Substitutions in a minibinder directed at a DUF2493 domain-containing protein

The target was a bacterial DUF2493 domain-containing protein, or possibly one domain of it, with the sequence: MKVAVVGSRGLKVNIGAYLPDKTTKIITGGAKGIDTLAERYAKENGIPVCILKPEYRLLGAAAPLVRNEQIVDKADMVVAIWDGVSRGTRHAIAHAEKTNKPVKVYVVKP

Its site spanned helices and loops and combined basic side chains with a tyrosine and several nonpolar residues. The starting binder was a helical protein of 72 residues: SAEEEFDEYAENLHELFDEGDLEGARRYFEKVERRYLRLIREGRSAEERMEYLEIYRSLYAIYMAMALADMQ

Structure prediction before any mutation:
Amino acid sequence: MKVAVVGSRGLKVNIGAYLPDKTTKIITGGAKGIDTLAERYAKENGIPVCILKPEYRLLGAAAPLVRNEQIVDKADMVVAIWDGVSRGTRHAIAHAEKTNKPVKVYVVKP
Amino acid sequence: SAEEEFDEYAENLHELFDEGDLEGARRYFEKVERRYLRLIREGRSAEERMEYLEIYRSLYAIYMAMALADMQ
Repeated sequence: MKVAVVGSRGLKVNIGAYLPDKTTKIITGGAKGIDTLAERYAKENGIPVCILKPEYRLLGAAAPLVRNEQIVDKADMVVAIWDGVSRGTRHAIAHAEKTNKPVKVYVVKP
Repeated sequence: SAEEEFDEYAENLHELFDEGDLEGARRYFEKVERRYLRLIREGRSAEERMEYLEIYRSLYAIYMAMALADMQ
């Protein structure tokens, strides 16, 4: 199962606690916070990781939103670890819901 | 590299706006602006100055677009 991991910049969690047992690949955005923790977890556990960074030169200010949509689209399901306010994570959740992608949302206080 | 610096500046602006730190985003962009305006002024060749100008124009457009979206 390819799992997209998205989340807020200011959160620190044990990523393994949120991942399905069947996770065979992690897809994330390379941002600070949850993205970095997911990348680190993947490397420490020998799980393949795909990192999609925003293409600011091509897409300008829309780059982070488009990147988040691409992350969701490439995955079999989405795990969102969200502070309840960050807009990038909200956008990824909304896109998953709009496209009928399975998504689990965990609201976590920093 | 200049491309890596561009992406870093753009990502830092995005993070500040995503956190709702509008004043922090403004201060950060002003620092970036001062840097590029100096590089443009002090460029050693027309090619070097034009490269810095294009980077600055692109970052300015990104900053303004993010600021306008935040007003929503």

On the target, Tyr56, Arg57, Pro64, Leu65, Arg87 and Gly88 formed the helical part of the site, and Arg9, Lys32, Lys53, Pro54, Gly60, Ala61 and Ser86 lay in loops. All structures and binding outcomes were computed predictions, not measurements. Each trial introduced substitutions into the running best, initially the starting binder.

1. In the Asp7Asn+Glu11Leu+Asp18Tyr+Ala65Ile variant, predicted recognition of the target was far poorer than in the starting binder. On the binder's first helix, Glu11 had hydrogen-bonded to target Tyr56, and Asp18 to the backbone of target Arg87 and Gly88. The variant could not be placed reliably on the target. Removal of those two carboxylates was a plausible cause, although neither change was isolated.

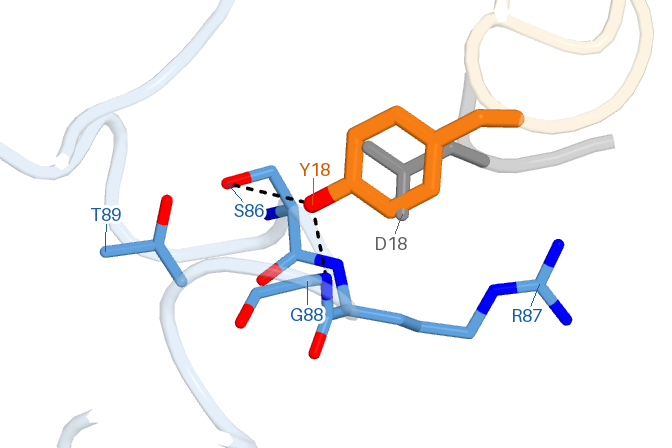
Asp18Tyr near target Ser86, Arg87, Gly88 and Thr89, with the old side chain gray, the new one orange and target residues blue. Only one of the repeated predictions is pictured each time, with dashes for its possible hydrogen bonds; the text goes by what most predictions agree on, which may be fewer bonds.

2. Given Ser58Met+Met66Trp, predicted binding rose. On the binder's third helix, Met66 had rested against target Ala61. Trp66 also reached target Tyr56 and Pro64 and hydrogen-bonded to the Ala61 backbone, as suits a broad ring with an NH donor. Binder position 58 made no consistent contact before or after, which pointed to tryptophan without proving its role. Both substitutions were carried forward.

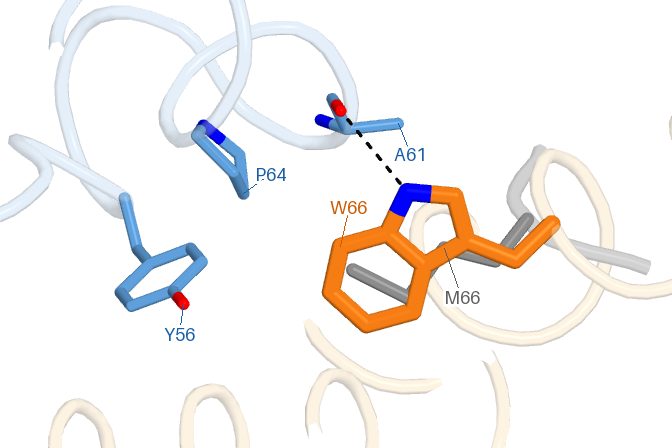
Met66Trp with target Tyr56, Ala61 and Pro64.

3. In the Asp7Thr variant, the binder's modelled hold on the target was essentially unchanged. Binder Asp7, on the first helix, had only grazed target Tyr56 and Arg57, and threonine made no lasting contact, so there was apparently little to lose. The substitution was not kept.

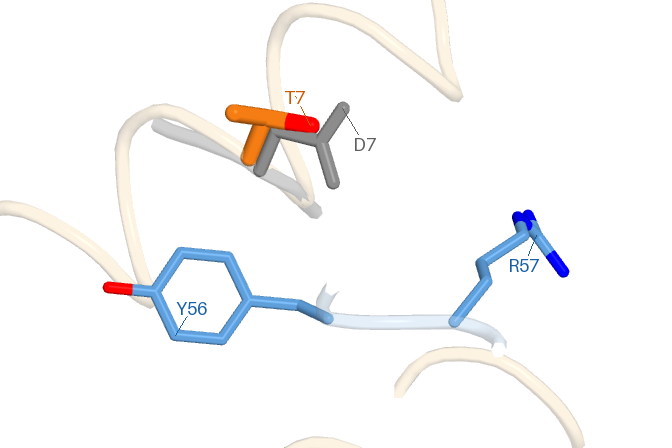
Asp7Thr beside target Tyr56 and Arg57.

4. The Ala10Lys+Glu11Ile+Glu15Asn+Asp70Glu variant's engagement with the target was predicted to fade sharply. Binder Ala10 had lain against target Tyr56, Glu11 had bonded to target Tyr56 and Arg9, and Glu15 and Asp70 had paired with target Lys32 and Arg87, respectively. No dependable arrangement emerged for the variant. Removing two acids and adding a lysine probably suited this basic site poorly.

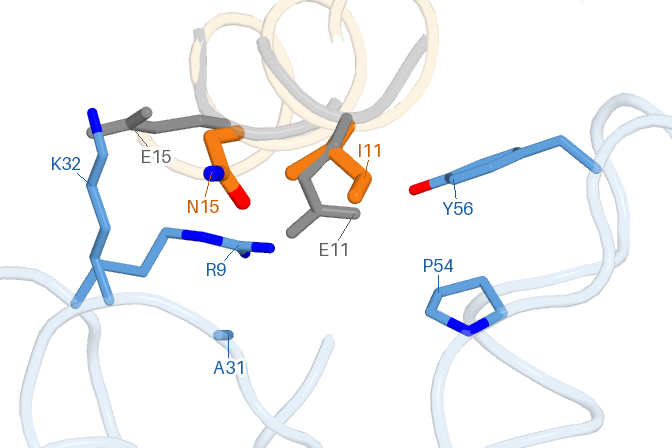
Glu11Ile+Glu15Asn, laid onto the earlier design's pose, with target Arg9, Ala31, Lys32, Pro54 and Tyr56.

5. In the Asp7Gln+His14Tyr+Asp18Glu+Glu19Asp variant, computed recognition improved over the running best. Along the binder's first helix, the longer Gln7 reached the backbone of target Pro54 with a hydrogen bond and lay against target Tyr56. Binder Tyr14 retained contact with target Pro64, and Glu18 kept the bonds to the backbone of target Arg87 and Gly88. Both positions gave up their links to target Arg9, which now formed a salt bridge with binder Asp19. All four substitutions were carried forward, their separate contributions unresolved.

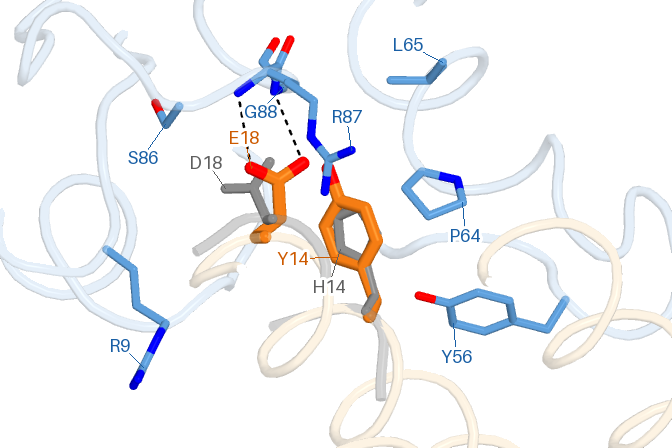
His14Tyr+Asp18Glu among target Arg9, Tyr56, Pro64, Arg87 and Gly88.

6. With Tyr14Glu+Asp70Glu, predicted binding dropped. Binder Glu14 still touched target Pro64 and gained a hydrogen bond to target Tyr56, but binder Glu11 lost its own bond to that tyrosine. On the third helix, Glu70 preserved the salt bridge to target Arg87. Competition for the tyrosine hydroxyl, or a charge beside the nonpolar proline, may have been responsible.

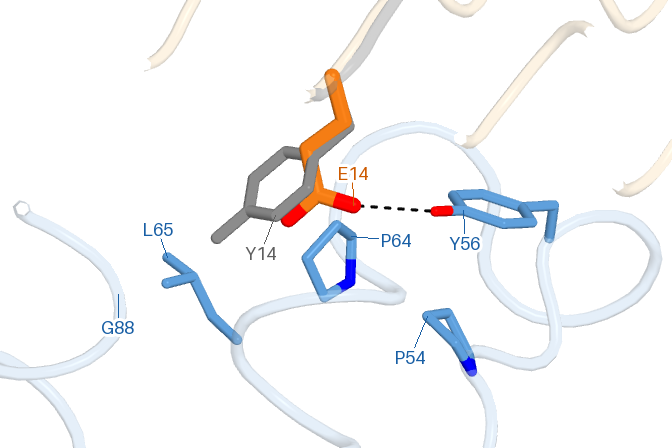
Tyr14Glu with target Pro54, Tyr56, Pro64, Leu65 and Gly88.

7. In the Glu3Arg+Glu11Val+Asp19Glu+Asp70Ala variant, the binder's predicted hold was much weaker. Binder positions 3, 19 and 70 lost their salt bridges to target Arg57, Arg9 and Arg87, respectively, and Val11 could not hydrogen-bond to target Tyr56. Polar links failed across the whole site, so no single substitution could be blamed.

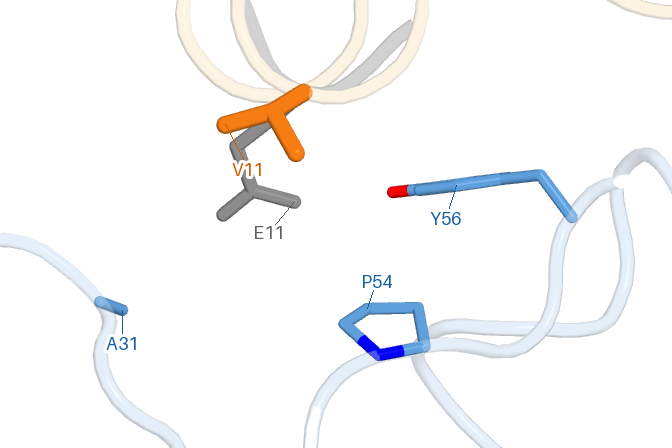
Glu11Val near target Ala31, Pro54 and Tyr56.

8. The Glu11Ala+Met58Trp variant's engagement was expected to fade. Binder Met58 by now lay against target Arg57, and tryptophan extended that contact to target Tyr56 and Gly60. However, Ala11 gave up the hydrogen bond to target Tyr56, and binder Gln7 lost its bond to target Pro54. The added packing apparently did not compensate.

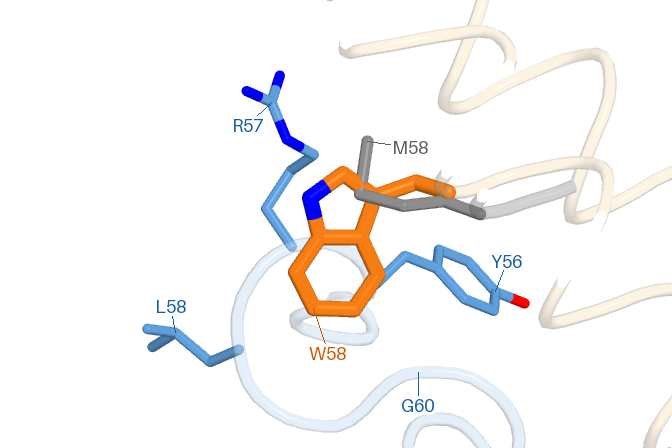
Met58Trp with target Tyr56, Arg57, Leu58 and Gly60.

9. In the Ile62Ala variant, modelled recognition was poorer than in the running best. From the binder's third helix, Ile62 had covered target Tyr56, Gly60 and Ala61, whereas alanine reached only Ala61. A methyl group was probably too small to fill this nonpolar patch.

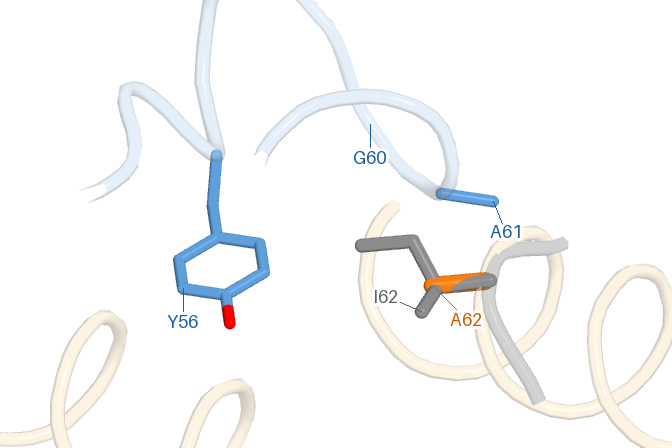
Ile62Ala facing target Tyr56, Gly60 and Ala61.

10. Given Glu11Asp, computed binding rose. Shorter by one methylene, binder Asp11 kept the hydrogen bond to target Tyr56 and also packed against it, while binder Glu18 gained a salt bridge to target Arg9. The shorter, less flexible acid may have let the first helix settle more snugly. The substitution was carried forward.

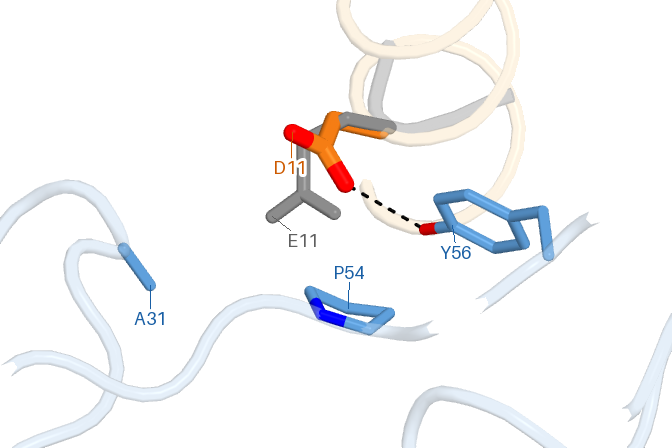
Glu11Asp near target Ala31, Pro54 and Tyr56.

11. In the Ile62Phe variant, the binder's predicted hold was far weaker. Phenylalanine kept isoleucine's contacts with target Tyr56, Gly60 and Ala61 and added Pro64, but binder Trp66 lost its packing against target Tyr56 and Pro64. The new ring seemed to crowd out its neighbor. Together with the alanine result, this suggested that position 62 needed intermediate bulk.

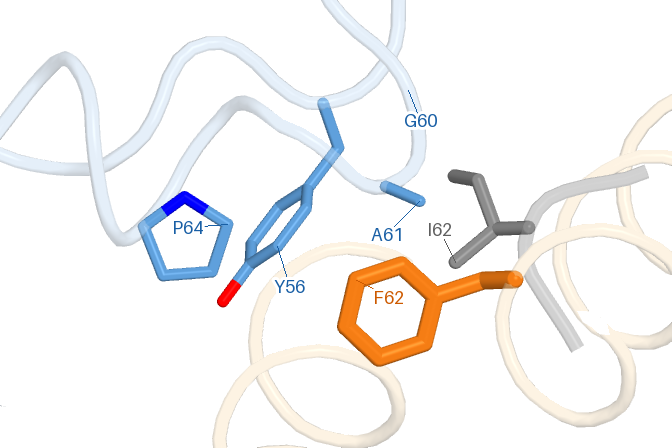
Ile62Phe facing target Tyr56, Gly60, Ala61 and Pro64.

12. The Glu18Gln+Glu54Tyr+Ile55Arg+Trp66Leu variant's modelled engagement faded greatly. Binder positions 18 and 54 lost their salt bridges to target Arg9 and Arg57, respectively, and Arg55, on the third helix, brought a like charge close to the latter. Binder Leu66 retained only the packing against target Ala61, without tryptophan's reach or hydrogen bond. Any of these changes could have contributed.

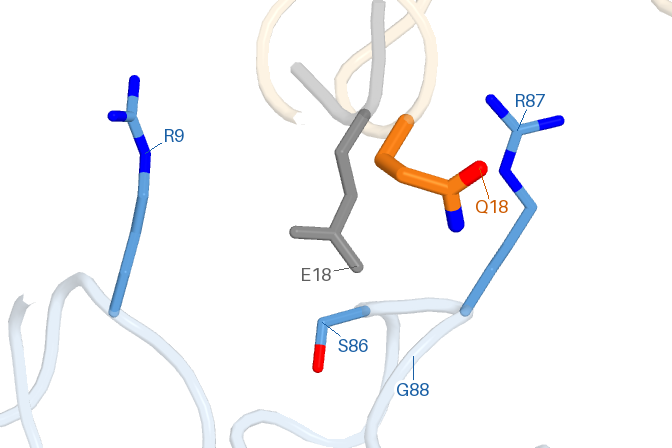
Glu18Gln with target Arg9, Ser86, Arg87 and Gly88.

13. With Met58Arg, predicted binding dropped steeply. A neutral side chain resting on target Arg57 became a positive one beside it, making repulsion the likely cause. The disturbance extended to the binder's first helix, where Phe6 lost contact with target Arg57, and Glu15 and Glu18 lost bonds to target Arg9.

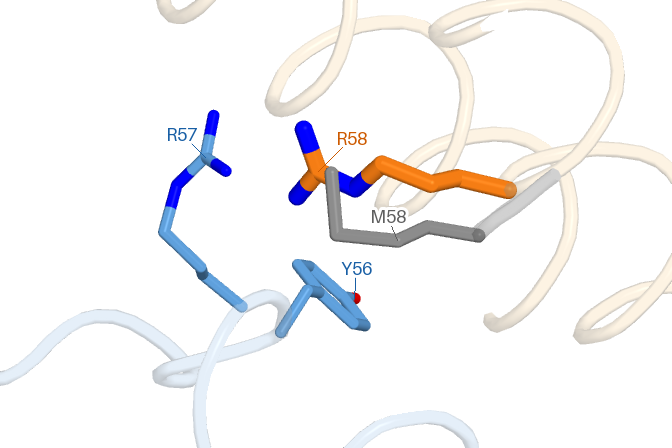
Met58Arg beside target Tyr56 and Arg57.

14. In the Ala65Ile+Trp66Arg variant, the binder's computed hold was much weaker. Binder Ile65 gained contact with target Ala61, but tryptophan's packing and hydrogen bond disappeared, and Arg66 sat near target Arg87. Binder Glu18 also switched its salt bridge from target Arg9 to Arg87. Lost nonpolar coverage and charge repulsion probably acted together.

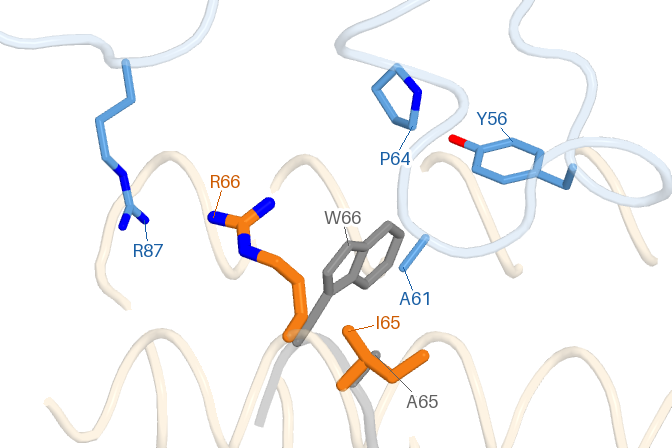
Ala65Ile+Trp66Arg with target Tyr56, Ala61, Pro64 and Arg87.

15. In the Glu3Phe+Asp11Pro variant, predicted recognition was far poorer than in the running best. Binder Phe3 still touched target Arg57 but formed no salt bridge, and Pro11 touched target Tyr56 without a hydrogen bond. Binder Gln7 lost its contacts with target Pro54 and Tyr56. Proline lacks a backbone NH and may also have distorted the first helix.

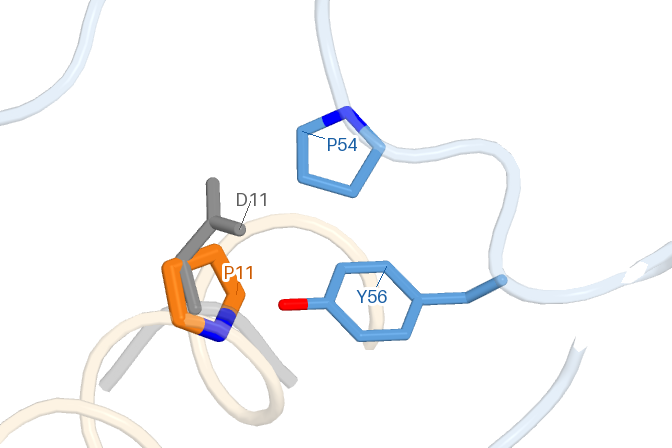
Asp11Pro near target Pro54 and Tyr56.

16. Given Gln7Leu+Asn12Gln+Met58Trp+Ile62Met, modelled binding dropped sharply. Binder Leu7 stayed against target Tyr56 but lost the hydrogen bond to target Pro54. Meanwhile, binder Gln12 gained a bond to target Lys32, Trp58 added contact with target Gly60, and Met62 kept isoleucine's partners. The contacts did not explain so large a decline.

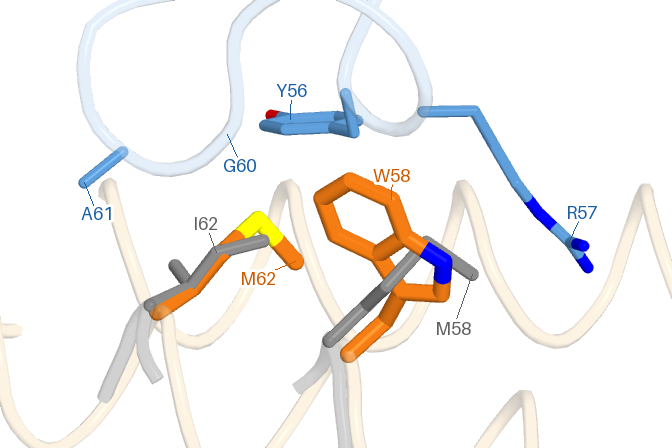
Met58Trp+Ile62Met with target Tyr56, Arg57, Gly60 and Ala61.

17. In the Asp11Met variant, the binder's hold was predicted to be far weaker. Methionine lay against target Pro54, giving up both the hydrogen bond and the packing with target Tyr56. Binder Gln7 lost its contacts with those two residues, and Glu18 its salt bridge to target Arg9. This single change suggested that the short acid both anchored the tyrosine and left room for Gln7.

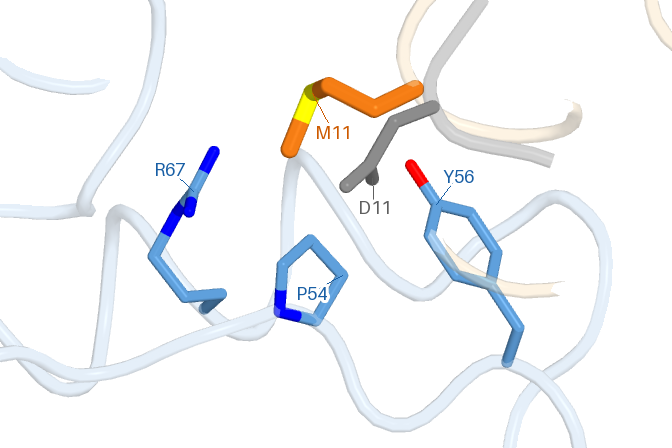
Asp11Met near target Pro54, Tyr56 and Arg67.

18. With Glu18Leu, expected engagement with the target faded. Binder Glu18 had paired with target Arg9 and hydrogen-bonded to the backbone of target Gly88, whereas leucine merely leaned on the arginine. Nonpolar contact seemed a poor replacement for a carboxylate that could satisfy both a positive charge and a backbone NH.

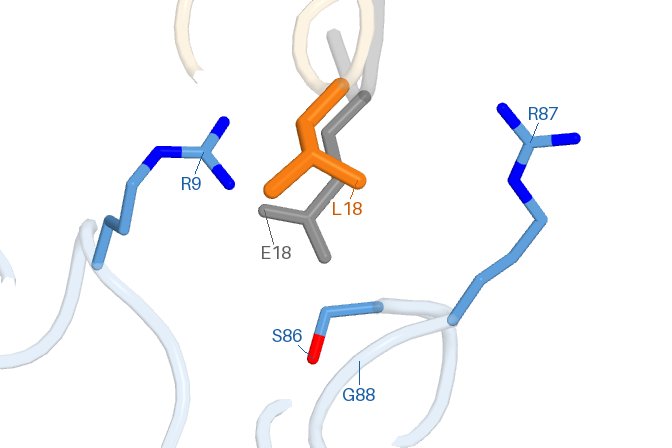
Glu18Leu with target Arg9, Ser86, Arg87 and Gly88.

19. In the Glu3Tyr+Asp11Val variant, the binder's modelled hold was weaker. Binder Tyr3 preserved packing against target Arg57 but not the salt bridge, and Val11 only brushed target Tyr56, with no hydrogen bond. Both lost acids could have mattered, and the trial did not separate them.

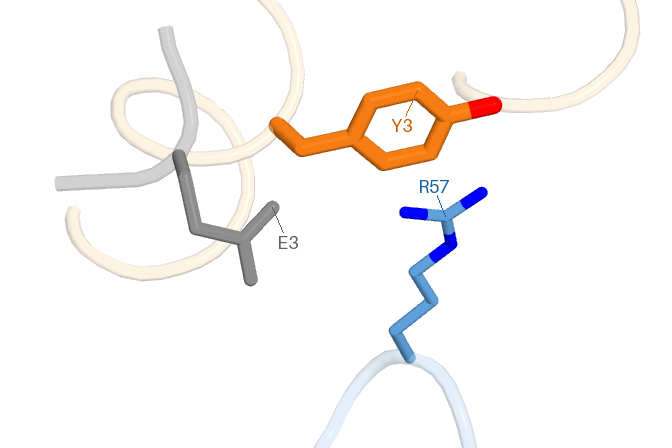
Glu3Tyr beside target Arg57.

The best design overall arose in trial 10 and carried Asp7Gln+Glu11Asp+His14Tyr+Asp18Glu+Glu19Asp+Ser58Met+Met66Trp. Its predicted binding was far better than that of the starting binder, and its interface was modelled with confidence. Its sequence was: SAEEEFQEYADNLYELFEDGDLEGARRYFEKVERRYLRLIREGRSAEERMEYLEIYRMLYAIYMAWALADMQ

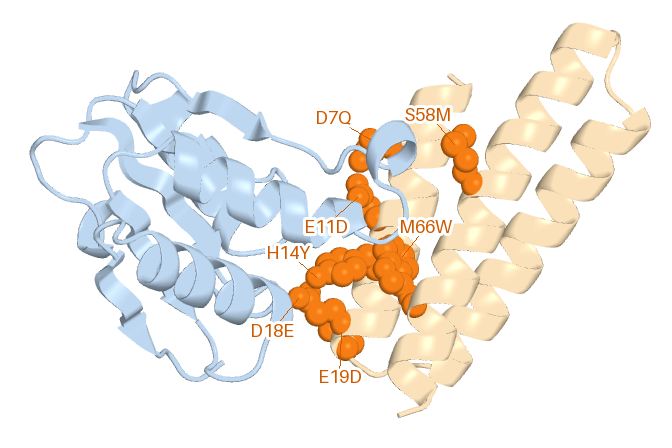
The whole final complex, with the target pale blue, the binder pale orange and side chains that differ from the start as orange spheres.

The predictions favored a binder that enclosed target Tyr56 from two helices. On the first helix, this meant a short hydrogen-bond acceptor at position 11, where aspartate did best, accompanied by Phe6, Ala10 and a Gln7 that reached the backbone of target Pro54. Binder Tyr14 covered target Pro64. On the third helix, the preferred residues were a medium-sized, nonpolar Ile62 and a broad Trp66, which spanned target Tyr56, Ala61 and Pro64, although tryptophan was never tested alone.

Around that center, the predictions favored acids facing the target's basic residues: binder Glu3 and Glu54 toward Arg57, Glu15 toward Lys32, Glu18 and Asp19 toward Arg9, and Asp70 toward Arg87. Of these, only Glu18 was tested by a single substitution. The predictions disfavored positive charge near target Arg57 or Arg87, nonpolar replacements at binder positions 11 and 18, and a side chain at position 62 either too small to fill its patch or large enough to displace Trp66.